Mutating an antibody Fv against a colicin D C-terminal domain-containing protein

The starting design was an antibody Fv modelled against a colicin D C-terminal domain-containing protein from Duganella. All structures and binding effects described here were calculated, and none was measured.

Target sequence: MNTGYRWMHFRMKRLQHTFRHARNFGVLGTSNKNTLAAFRRALLAHIASPHTTVLEGYYRNRPVTHFIDLRSGLNVMRGADGYYLSGWRLNERQFGCLLNSGRVGGAKS

Starting Fv: VH: QVQLQQSGTELKKPGASVKISCKATGYSFTSAIFEWIKQRPGHGLEWIGEIVIVALKTNYNENFKGKATFTANTSSNTVYMQLSSLTSEDSAVYYCARFEWSDKRTYWGQGTLVTVSA VL: DIVMTQSQKFMSTSVGDRVSVTCKASQNVGNKLAWYQEKPGQSPKTLIYSATNRVSGVPDRFTGSASGTDFTLTITNVQSEDLAEYFCQQTNAFPYTFGGGTKLEIK

In silico complex, binder last:
């Protein structure tokens, strides 16, 4: 995996579904065309930032690339297909799991 | 608690190199971000850069690229900063500091005085 | 680089007073600002992270606030042990620059 490429694509339904996390990225208000565009821009800015650390790992047993800001706990996940999957501010337990095992969201077992 | 112990005072001639160590105890070394800070009289604190341990990724202040190099030994919980091609402008106290996400604190070492003189 | 300005280098106050230490960023840093306390002979310690959040163990008489690019550390009911230098650091963009510091003297 080339970690120099800090980009991802979006599926609109996925962006809409995960909009519940938008305030973690500074996007306020209800979901609409303008706030979804702002959310997309914030997510792209996050993964492009040199302040984020790129870690290969898993989200619910799916291989993903994590873009984690170790100072804030903000994490964005990109699937193996290059598409945005989800992102939010990790709590302490989630942060520890990410750093120890590369996993977020836990196995359903 | 986290404690950072830096190596001792260095007296160097222009053109030499110096390597400062910073040994960390306490929280998990893997979760740490180590920063290096330069302090000269009249210049305040200058951020030299950081090393992100989980990825061993370095981020340098542009002004210190080529001057400072960061490394880590994870088995000894130690980070290092090497300063190359020393000049009198490099005479300063150098601090290592450790950001720990789990408690949101930055822990500072005691500082290392480097003096460069002919 | 983002310049962090602490216009007051020295402040004097009395036990029980209220004092405010200010820090101004030359551009928007969001909430990515920390406040440190450096007591004489000791290493700095973190008081406030993310502009307004006290780290565990810091007395609630220390309060961080923000308005745009203006950041304030307010100390109420000042105690003799608050004799220290206070400085800010932004972590929004590399290099993570520091304010010049404010030395608080307790009379």
């Amino acid at each position: 995996m080339n970690t120099g490429y800090r980009w991802m694509h979006f599926r609109m339904k996925r962006l809409q579904h995960t909009f519940r996390h938008a305030r973690n990225f500074g996007v306020l208000g209800t979901s609409n065309k303008n706030t979804l565009a702002a959310f997309r821009r914030a997510l792209l800015a996050h993964i492009a930032s040199p302040h984020t650390t790129v870690l290969e790992g898993y989200y619910r047993n799916r291989p993903v690339t994590h873009f984690i800001d170790l100072r804030s706990g903000l994490n964005v996940m990109r699937g193996a297909d290059g598409y945005y999957l989800s992102g939010w501010r990790l709590n302490e337990r989630q942060f520890g799991c990410l750093l120890n095992s590369g996993r977020v969201g836990g196995a359903k077992s | 608690q986290v404690q950072l112990q830096q190596s001792g005072t260095e007296l160097k001639k222009p053109g030499a190199s110096v390597k400062i160590s910073c040994k960390a105890t306490g929280y998990s070394f893997t979760s740490a971000i180590f920063e290096w800070i330069k302090q000269r009289p009249g210049h305040g604190l200058e951020w030299i850069g950081e090393i992100v341990i989980v990825a061993l990724k370095t981020n340098y202040n542009e002004n210190f690229k080529g001057k400072a190099t960061f490394t880590a030994n994870t088995s000894s919980n130690t980070v290092y900063m090497q300063l190359s091609s020393l000049t009198s402008e490099d005479s300063a106290v150098y601090y290592c500091a450790r950001f720990e996400w789990s408690d949101k604190r930055t822990y500072w070492g005691q500082g290392t005085l480097v003096t460069v003189s002919a | 680089d983002i310049v962090m300005t602490q216009s007051q280098k020295f402040m004097s106050t009395s036990v029980g007073d209220r004092v405010s230490v200010t820090c101004k960023a030359s551009q928007n840093v969001g909430n990515k600002l920390a406040w440190y306390q450096e007591k004489p002979g000791q290493s700095p310690k973190t008081l406030i992270y993310s502009a307004t959040n006290r780290v565990s163990g810091v007395p609630d008489r220390f309060t961080g606030s923000a308005s745009g690019t203006d950041f304030t550390l307010t100390i109420t009911n000042v105690q003799s042990e608050d004799l220290a230098e206070y400085f800010c650091q932004q972590t929004n963009a590399f290099p993570y620059t520091f304010g010049g510091g404010t030395k608080l003297e307790i009379k």

Residues are numbered sequentially along each chain, not by an antibody scheme. The Fv sat around target Arg71, which formed salt bridges with heavy-chain Glu35 and Glu50 and lay against heavy-chain Ile33, Phe99 and Trp101 and light-chain Thr91 and Tyr96. On one side, light-chain CDR-L3 met the target loop carrying Pro50 and His51. On the other, heavy-chain Val54 and Trp101 reached target Leu99 and Phe95 on a helix. Heavy-chain Lys57 lay near the similarly charged target Arg6.

Each variant below was compared with its parent, the best design up to that point.

1. Heavy-chain F99M was predicted to bind far worse. Phe99 in CDR-H3 had rested against target Arg71, and with Met the complex could not be modelled with confidence. A flat ring probably supports an arginine better than a flexible chain does.

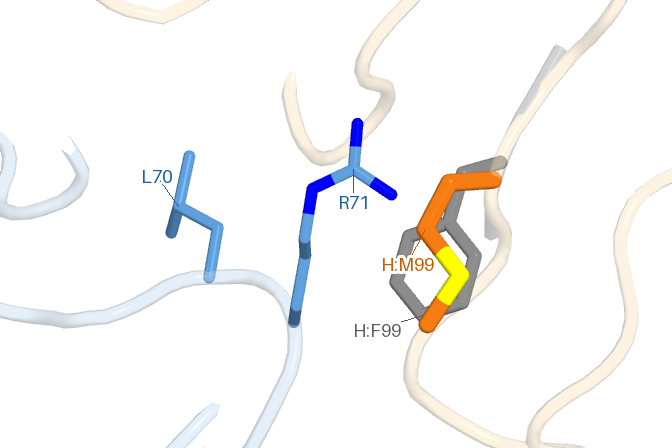
Heavy-chain F99M beside target Leu70 and Arg71, with the old side chain in gray, the new one in orange and target residues in blue. Dashes in these pictures mark polar contacts in a single prediction; the text counts only contacts that most of the models share.

2. Light-chain N92R ranked about the same as the parent. This CDR-L3 position hydrogen-bonded to target His51 through its backbone both before and after, which likely explains why the side chain mattered little. Light-chain Thr91 lost its packing against target Arg71 at no apparent net cost. Asn stayed.

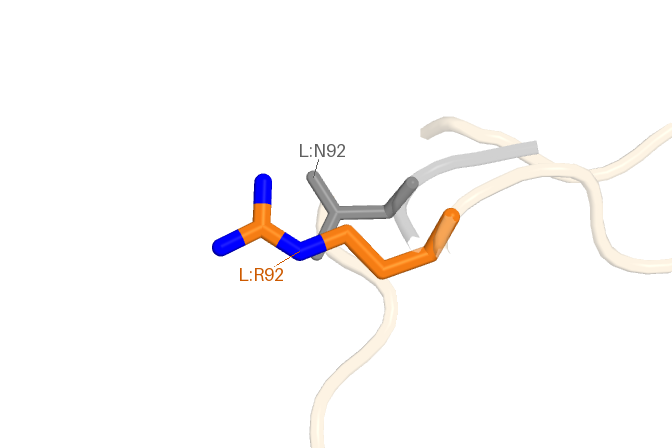
Light-chain N92R, with no target residue near enough to be drawn.

3. Light-chain F94Y left predicted binding essentially unchanged. Both rings lay against target Pro50 and His51, and the added hydroxyl found no new partner. The parent kept Phe.

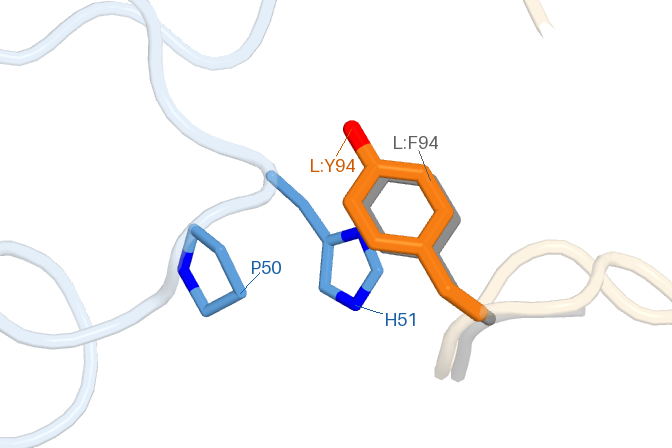
Light-chain F94Y next to target Pro50 and His51.

4. Heavy-chain T30I+S31E was predicted to improve binding greatly and became the parent. Both original CDR-H1 residues had only grazed target Leu99. Ile30 remained peripheral, brushing Leu99 and Asn100, while Glu31 packed against target Phe95 and Leu99 and hydrogen-bonded to Asn100. Heavy-chain Lys57 also gained a hydrogen bond to the backbone of target Pro50. Glutamate plausibly suits this helix because its methylenes can cover hydrophobic residues while its tip reaches an amide. The mutations came together, though, so neither can be credited alone.

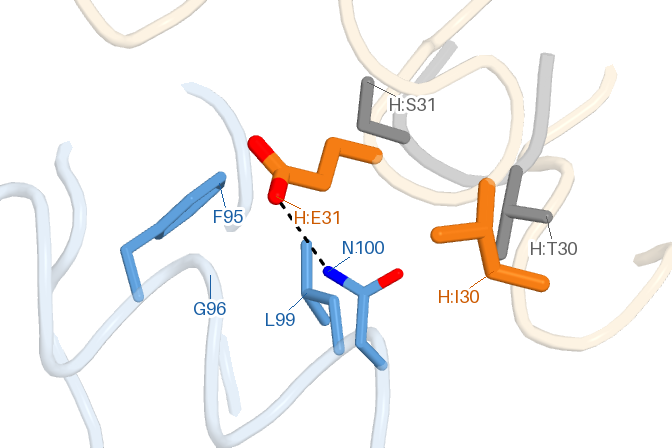
Heavy-chain T30I+S31E with target Phe95, Gly96, Leu99 and Asn100.

5. With heavy-chain V54M, the Fv ranked far worse. Val54 in CDR-H2 had nestled against target Leu55 and Leu99, whereas the Met variant gave no reliable binding pose. Methionine is also hydrophobic, so length or shape was the likelier problem.

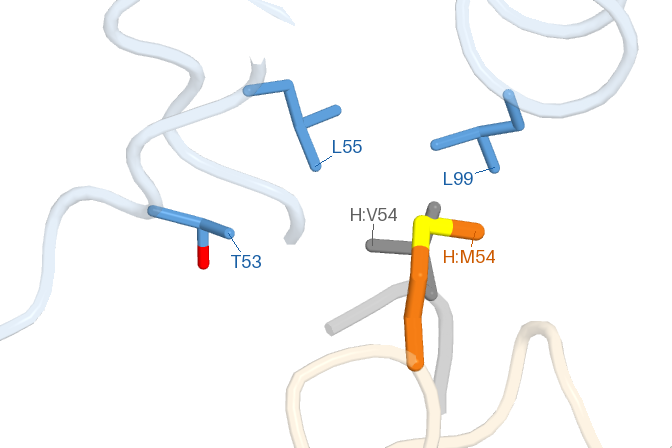
Heavy-chain V54M near target Thr53, Leu55 and Leu99.

6. Light-chain F94G was predicted to impair binding severely. Gly made a backbone hydrogen bond to target His51, but the ring's packing against Pro50 and His51 was gone. Since Tyr had been tolerated, aromatic coverage of this loop seemed to be what counted, although glycine may also have loosened CDR-L3.

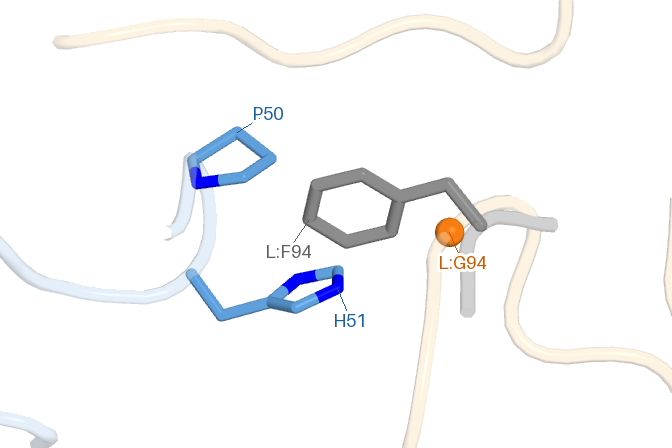
Light-chain F94G beside target Pro50 and His51.

7. Heavy-chain S28G ranked worse. Ser28 had made only glancing contact with target Asn100, and Gly held no lasting contact. Farther away, heavy-chain Val52 lost its packing on target Leu70, and heavy-chain Lys57 lost its bond to the Pro50 backbone. A more flexible CDR-H1 may have shifted how the heavy chain sat.

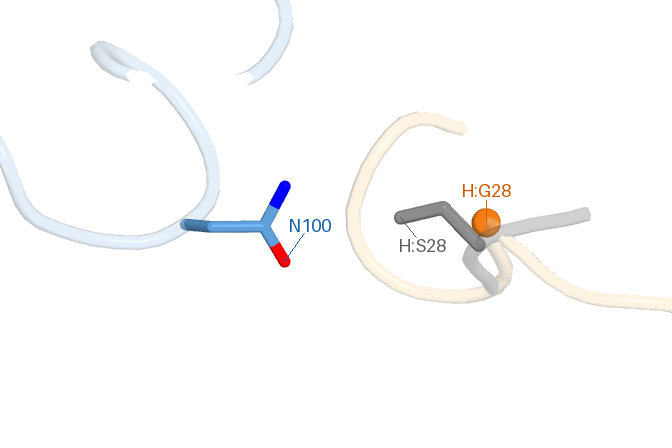
Heavy-chain S28G and target Asn100.

8. Heavy-chain I30D + light-chain T91H was predicted to bind much worse. Ile30 had lightly touched target Leu99 and Asn100, and Thr91 had just reached target Arg71. No trustworthy pose emerged for the variant. A charge near the leucine or a bulky ring near the arginine could have been responsible, and this pairing could not separate them.

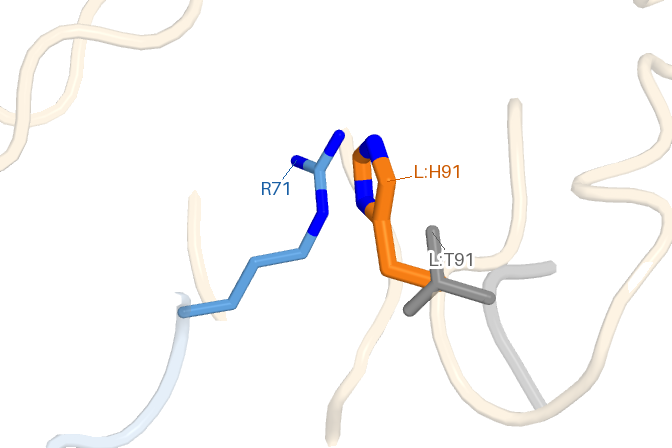
Light-chain T91H beside target Arg71.

9. For heavy-chain W101R, the ranking was about level with the parent, so Trp stayed. Trp101 had packed against target Arg71, Ser72, Gly73, Asn91, Glu92 and Phe95 and hydrogen-bonded to the Ser72 backbone. Arg gave up that bond and the packing on Asn91 and Glu92, but formed a salt bridge with Glu92. Heavy-chain Val52 also came away from target Leu70. The new charge pair may have roughly offset these losses.

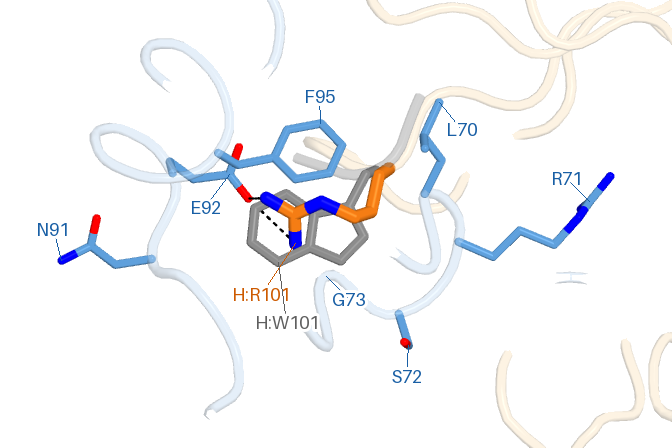
Heavy-chain W101R among target Leu70, Arg71, Ser72, Gly73, Asn91, Glu92 and Phe95.

10. Heavy-chain A32I ranked far below the parent. Ala32 had no persistent target contact, yet with Ile the model no longer placed the Fv confidently. Lost contacts did not explain this. The larger, branched side chain may have crowded CDR-H1 between the contacting residues Glu31 and Ile33.

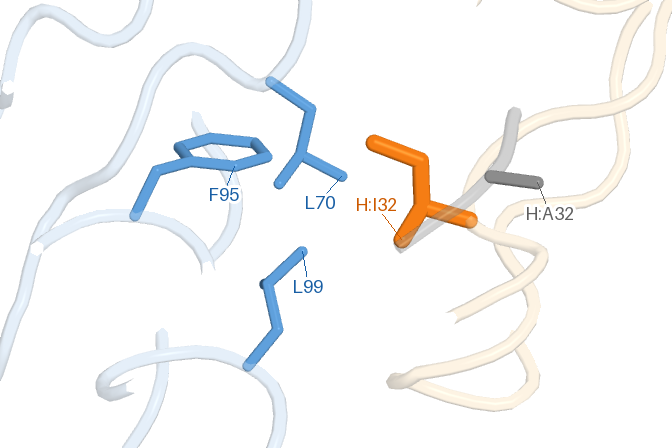
Heavy-chain A32I with target Leu70, Phe95 and Leu99.

11. Heavy-chain S28T+V52L was predicted to impair binding heavily. Ser28 had skimmed target Asn100, and Val52 in CDR-H2 had packed on target Leu70. The variant's pose was too uncertain to read. Each mutation added only one carbon, suggesting little spare room at one or both sites.

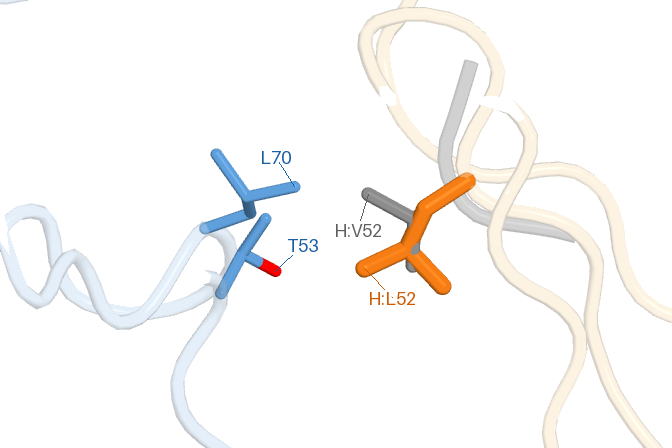
Heavy-chain V52L near target Thr53 and Leu70.

12. Heavy-chain E31Y was predicted to bind far worse. Tyr kept the contact with target Leu99 and the hydrogen bond to Asn100, but lost Glu's packing on Phe95. Heavy-chain Val54 also separated from target Leu55, and heavy-chain Ser102 from target Glu92. The rigid ring probably pushed neighbouring loops out of position, and keeping the hydrogen bond was not enough.

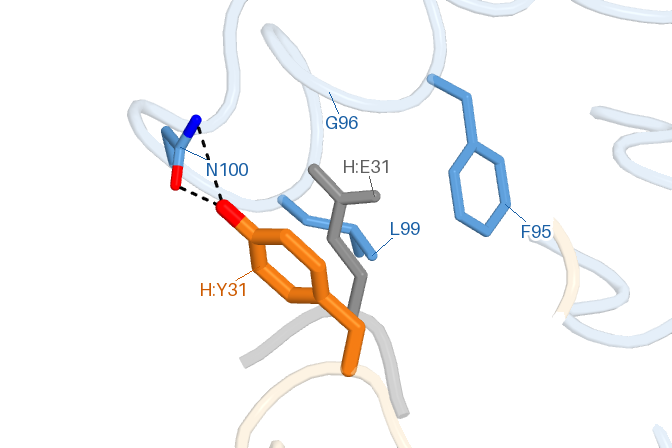
Heavy-chain E31Y facing target Phe95, Gly96, Leu99 and Asn100.

13. Light-chain Y96S ranked better and was carried forward. Tyr96 in CDR-L3 had hydrogen-bonded to target His51 and packed against His51 and Arg71, while Ser made no stable target contact. The contacts therefore did not account for the gain. Relief of crowding around Arg71 is one possibility.

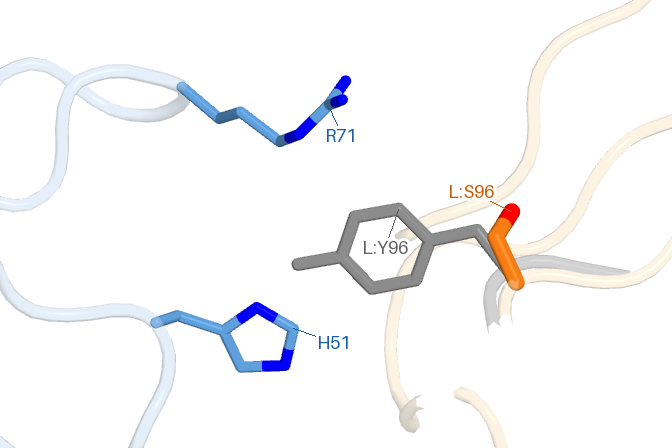
Light-chain Y96S with target His51 and Arg71.

14. Heavy-chain S28D was predicted to bind worse. Asp turned Ser's faint contact with target Asn100 into a hydrogen bond, but heavy-chain Glu31 lost its own bond to that residue. The carboxylates apparently competed for the same amide, and may have repelled each other too.

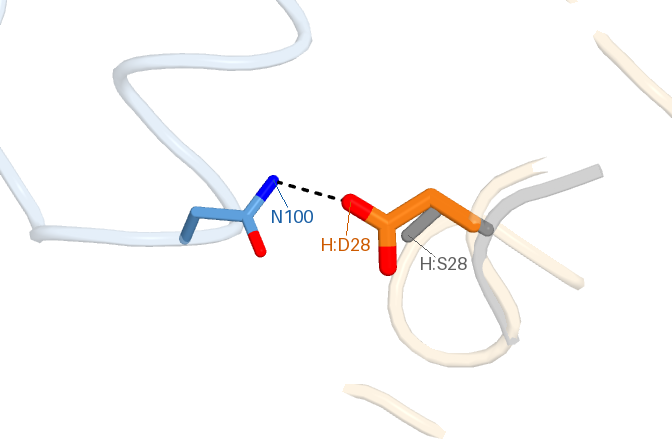
Heavy-chain S28D beside target Asn100.

15. Heavy-chain V52L, this time alone, ranked worse. Leu packed on target Leu70 as Val had, and heavy-chain Lys57 gained a hydrogen bond to the backbone of target Thr52. The contacts offered no clear cause, though the longer side chain may have fitted less comfortably. The drop was smaller than in variant 11, but the parents differed, so the share due to S28T remained uncertain.

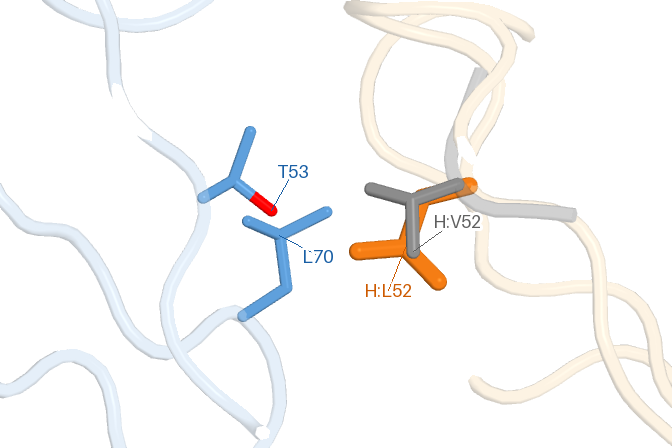
Heavy-chain V52L alongside target Thr53 and Leu70.

16. Heavy-chain W101Y was predicted to improve binding and was kept. Tyr preserved the packing on target Arg71, Ser72, Gly73 and Phe95 while releasing Asn91 and Glu92. It also exchanged Trp's hydrogen bond to the Ser72 backbone for one to the backbone of target Leu90. Trp, Arg and Tyr all covered the same central patch, so Tyr's advantage may have come from a neater fit and a better-placed polar tip.

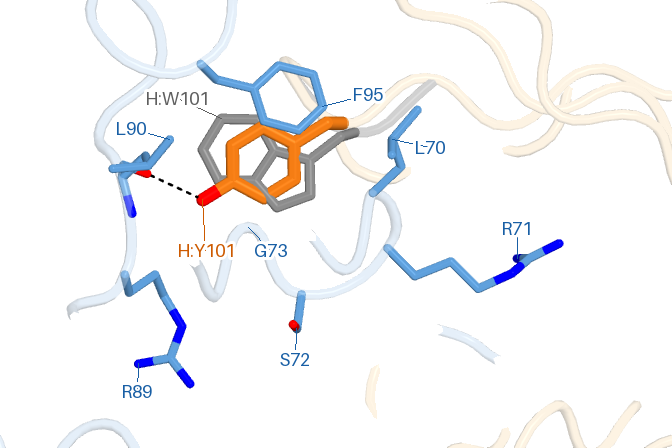
Heavy-chain W101Y among target Leu70, Arg71, Ser72, Gly73, Arg89, Leu90 and Phe95.

Variant 16 was the best design overall. It carried heavy-chain T30I+S31E+W101Y and light-chain Y96S, had a confidently modelled interface, and ranked far better than the start.

Final Fv: VH: QVQLQQSGTELKKPGASVKISCKATGYSFIEAIFEWIKQRPGHGLEWIGEIVIVALKTNYNENFKGKATFTANTSSNTVYMQLSSLTSEDSAVYYCARFEYSDKRTYWGQGTLVTVSA VL: DIVMTQSQKFMSTSVGDRVSVTCKASQNVGNKLAWYQEKPGQSPKTLIYSATNRVSGVPDRFTGSASGTDFTLTITNVQSEDLAEYFCQQTNAFPSTFGGGTKLEIK

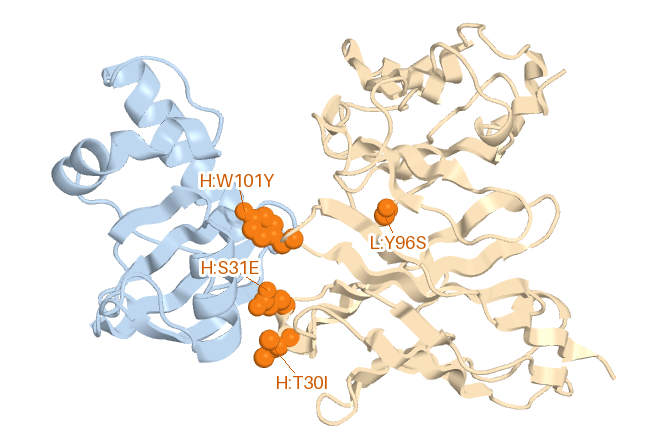
The final complex, with the target in pale blue, the Fv in pale orange and side chains that differ from the start as orange spheres.

For this target, the predictions favored enclosing Arg71 with acidic partners at heavy-chain 35 and 50, a hydrophobic residue at heavy-chain 33 and an aromatic ring at heavy-chain 99. Of these, only 99 was varied. The target helix was best served by heavy-chain Glu31, alongside Ile30, spanning Phe95, Leu99 and Asn100. At heavy-chain 101, they favored Tyr, which covered target Arg71 to Gly73 and Phe95 and bonded to the Leu90 backbone. The target's leucines suited compact valines at heavy-chain 52 and 54. Its Pro50 and His51 called for Phe or Tyr at light-chain 94, while light-chain 96 did better with a small Ser and light-chain 92 worked through its backbone.

The predictions argued against larger side chains at heavy-chain 32, 52 and 54, Tyr at heavy-chain 31, losing the rings at heavy-chain 99 or light-chain 94, and replacing heavy-chain Ser28 with Gly or with an acid that could compete for target Asn100.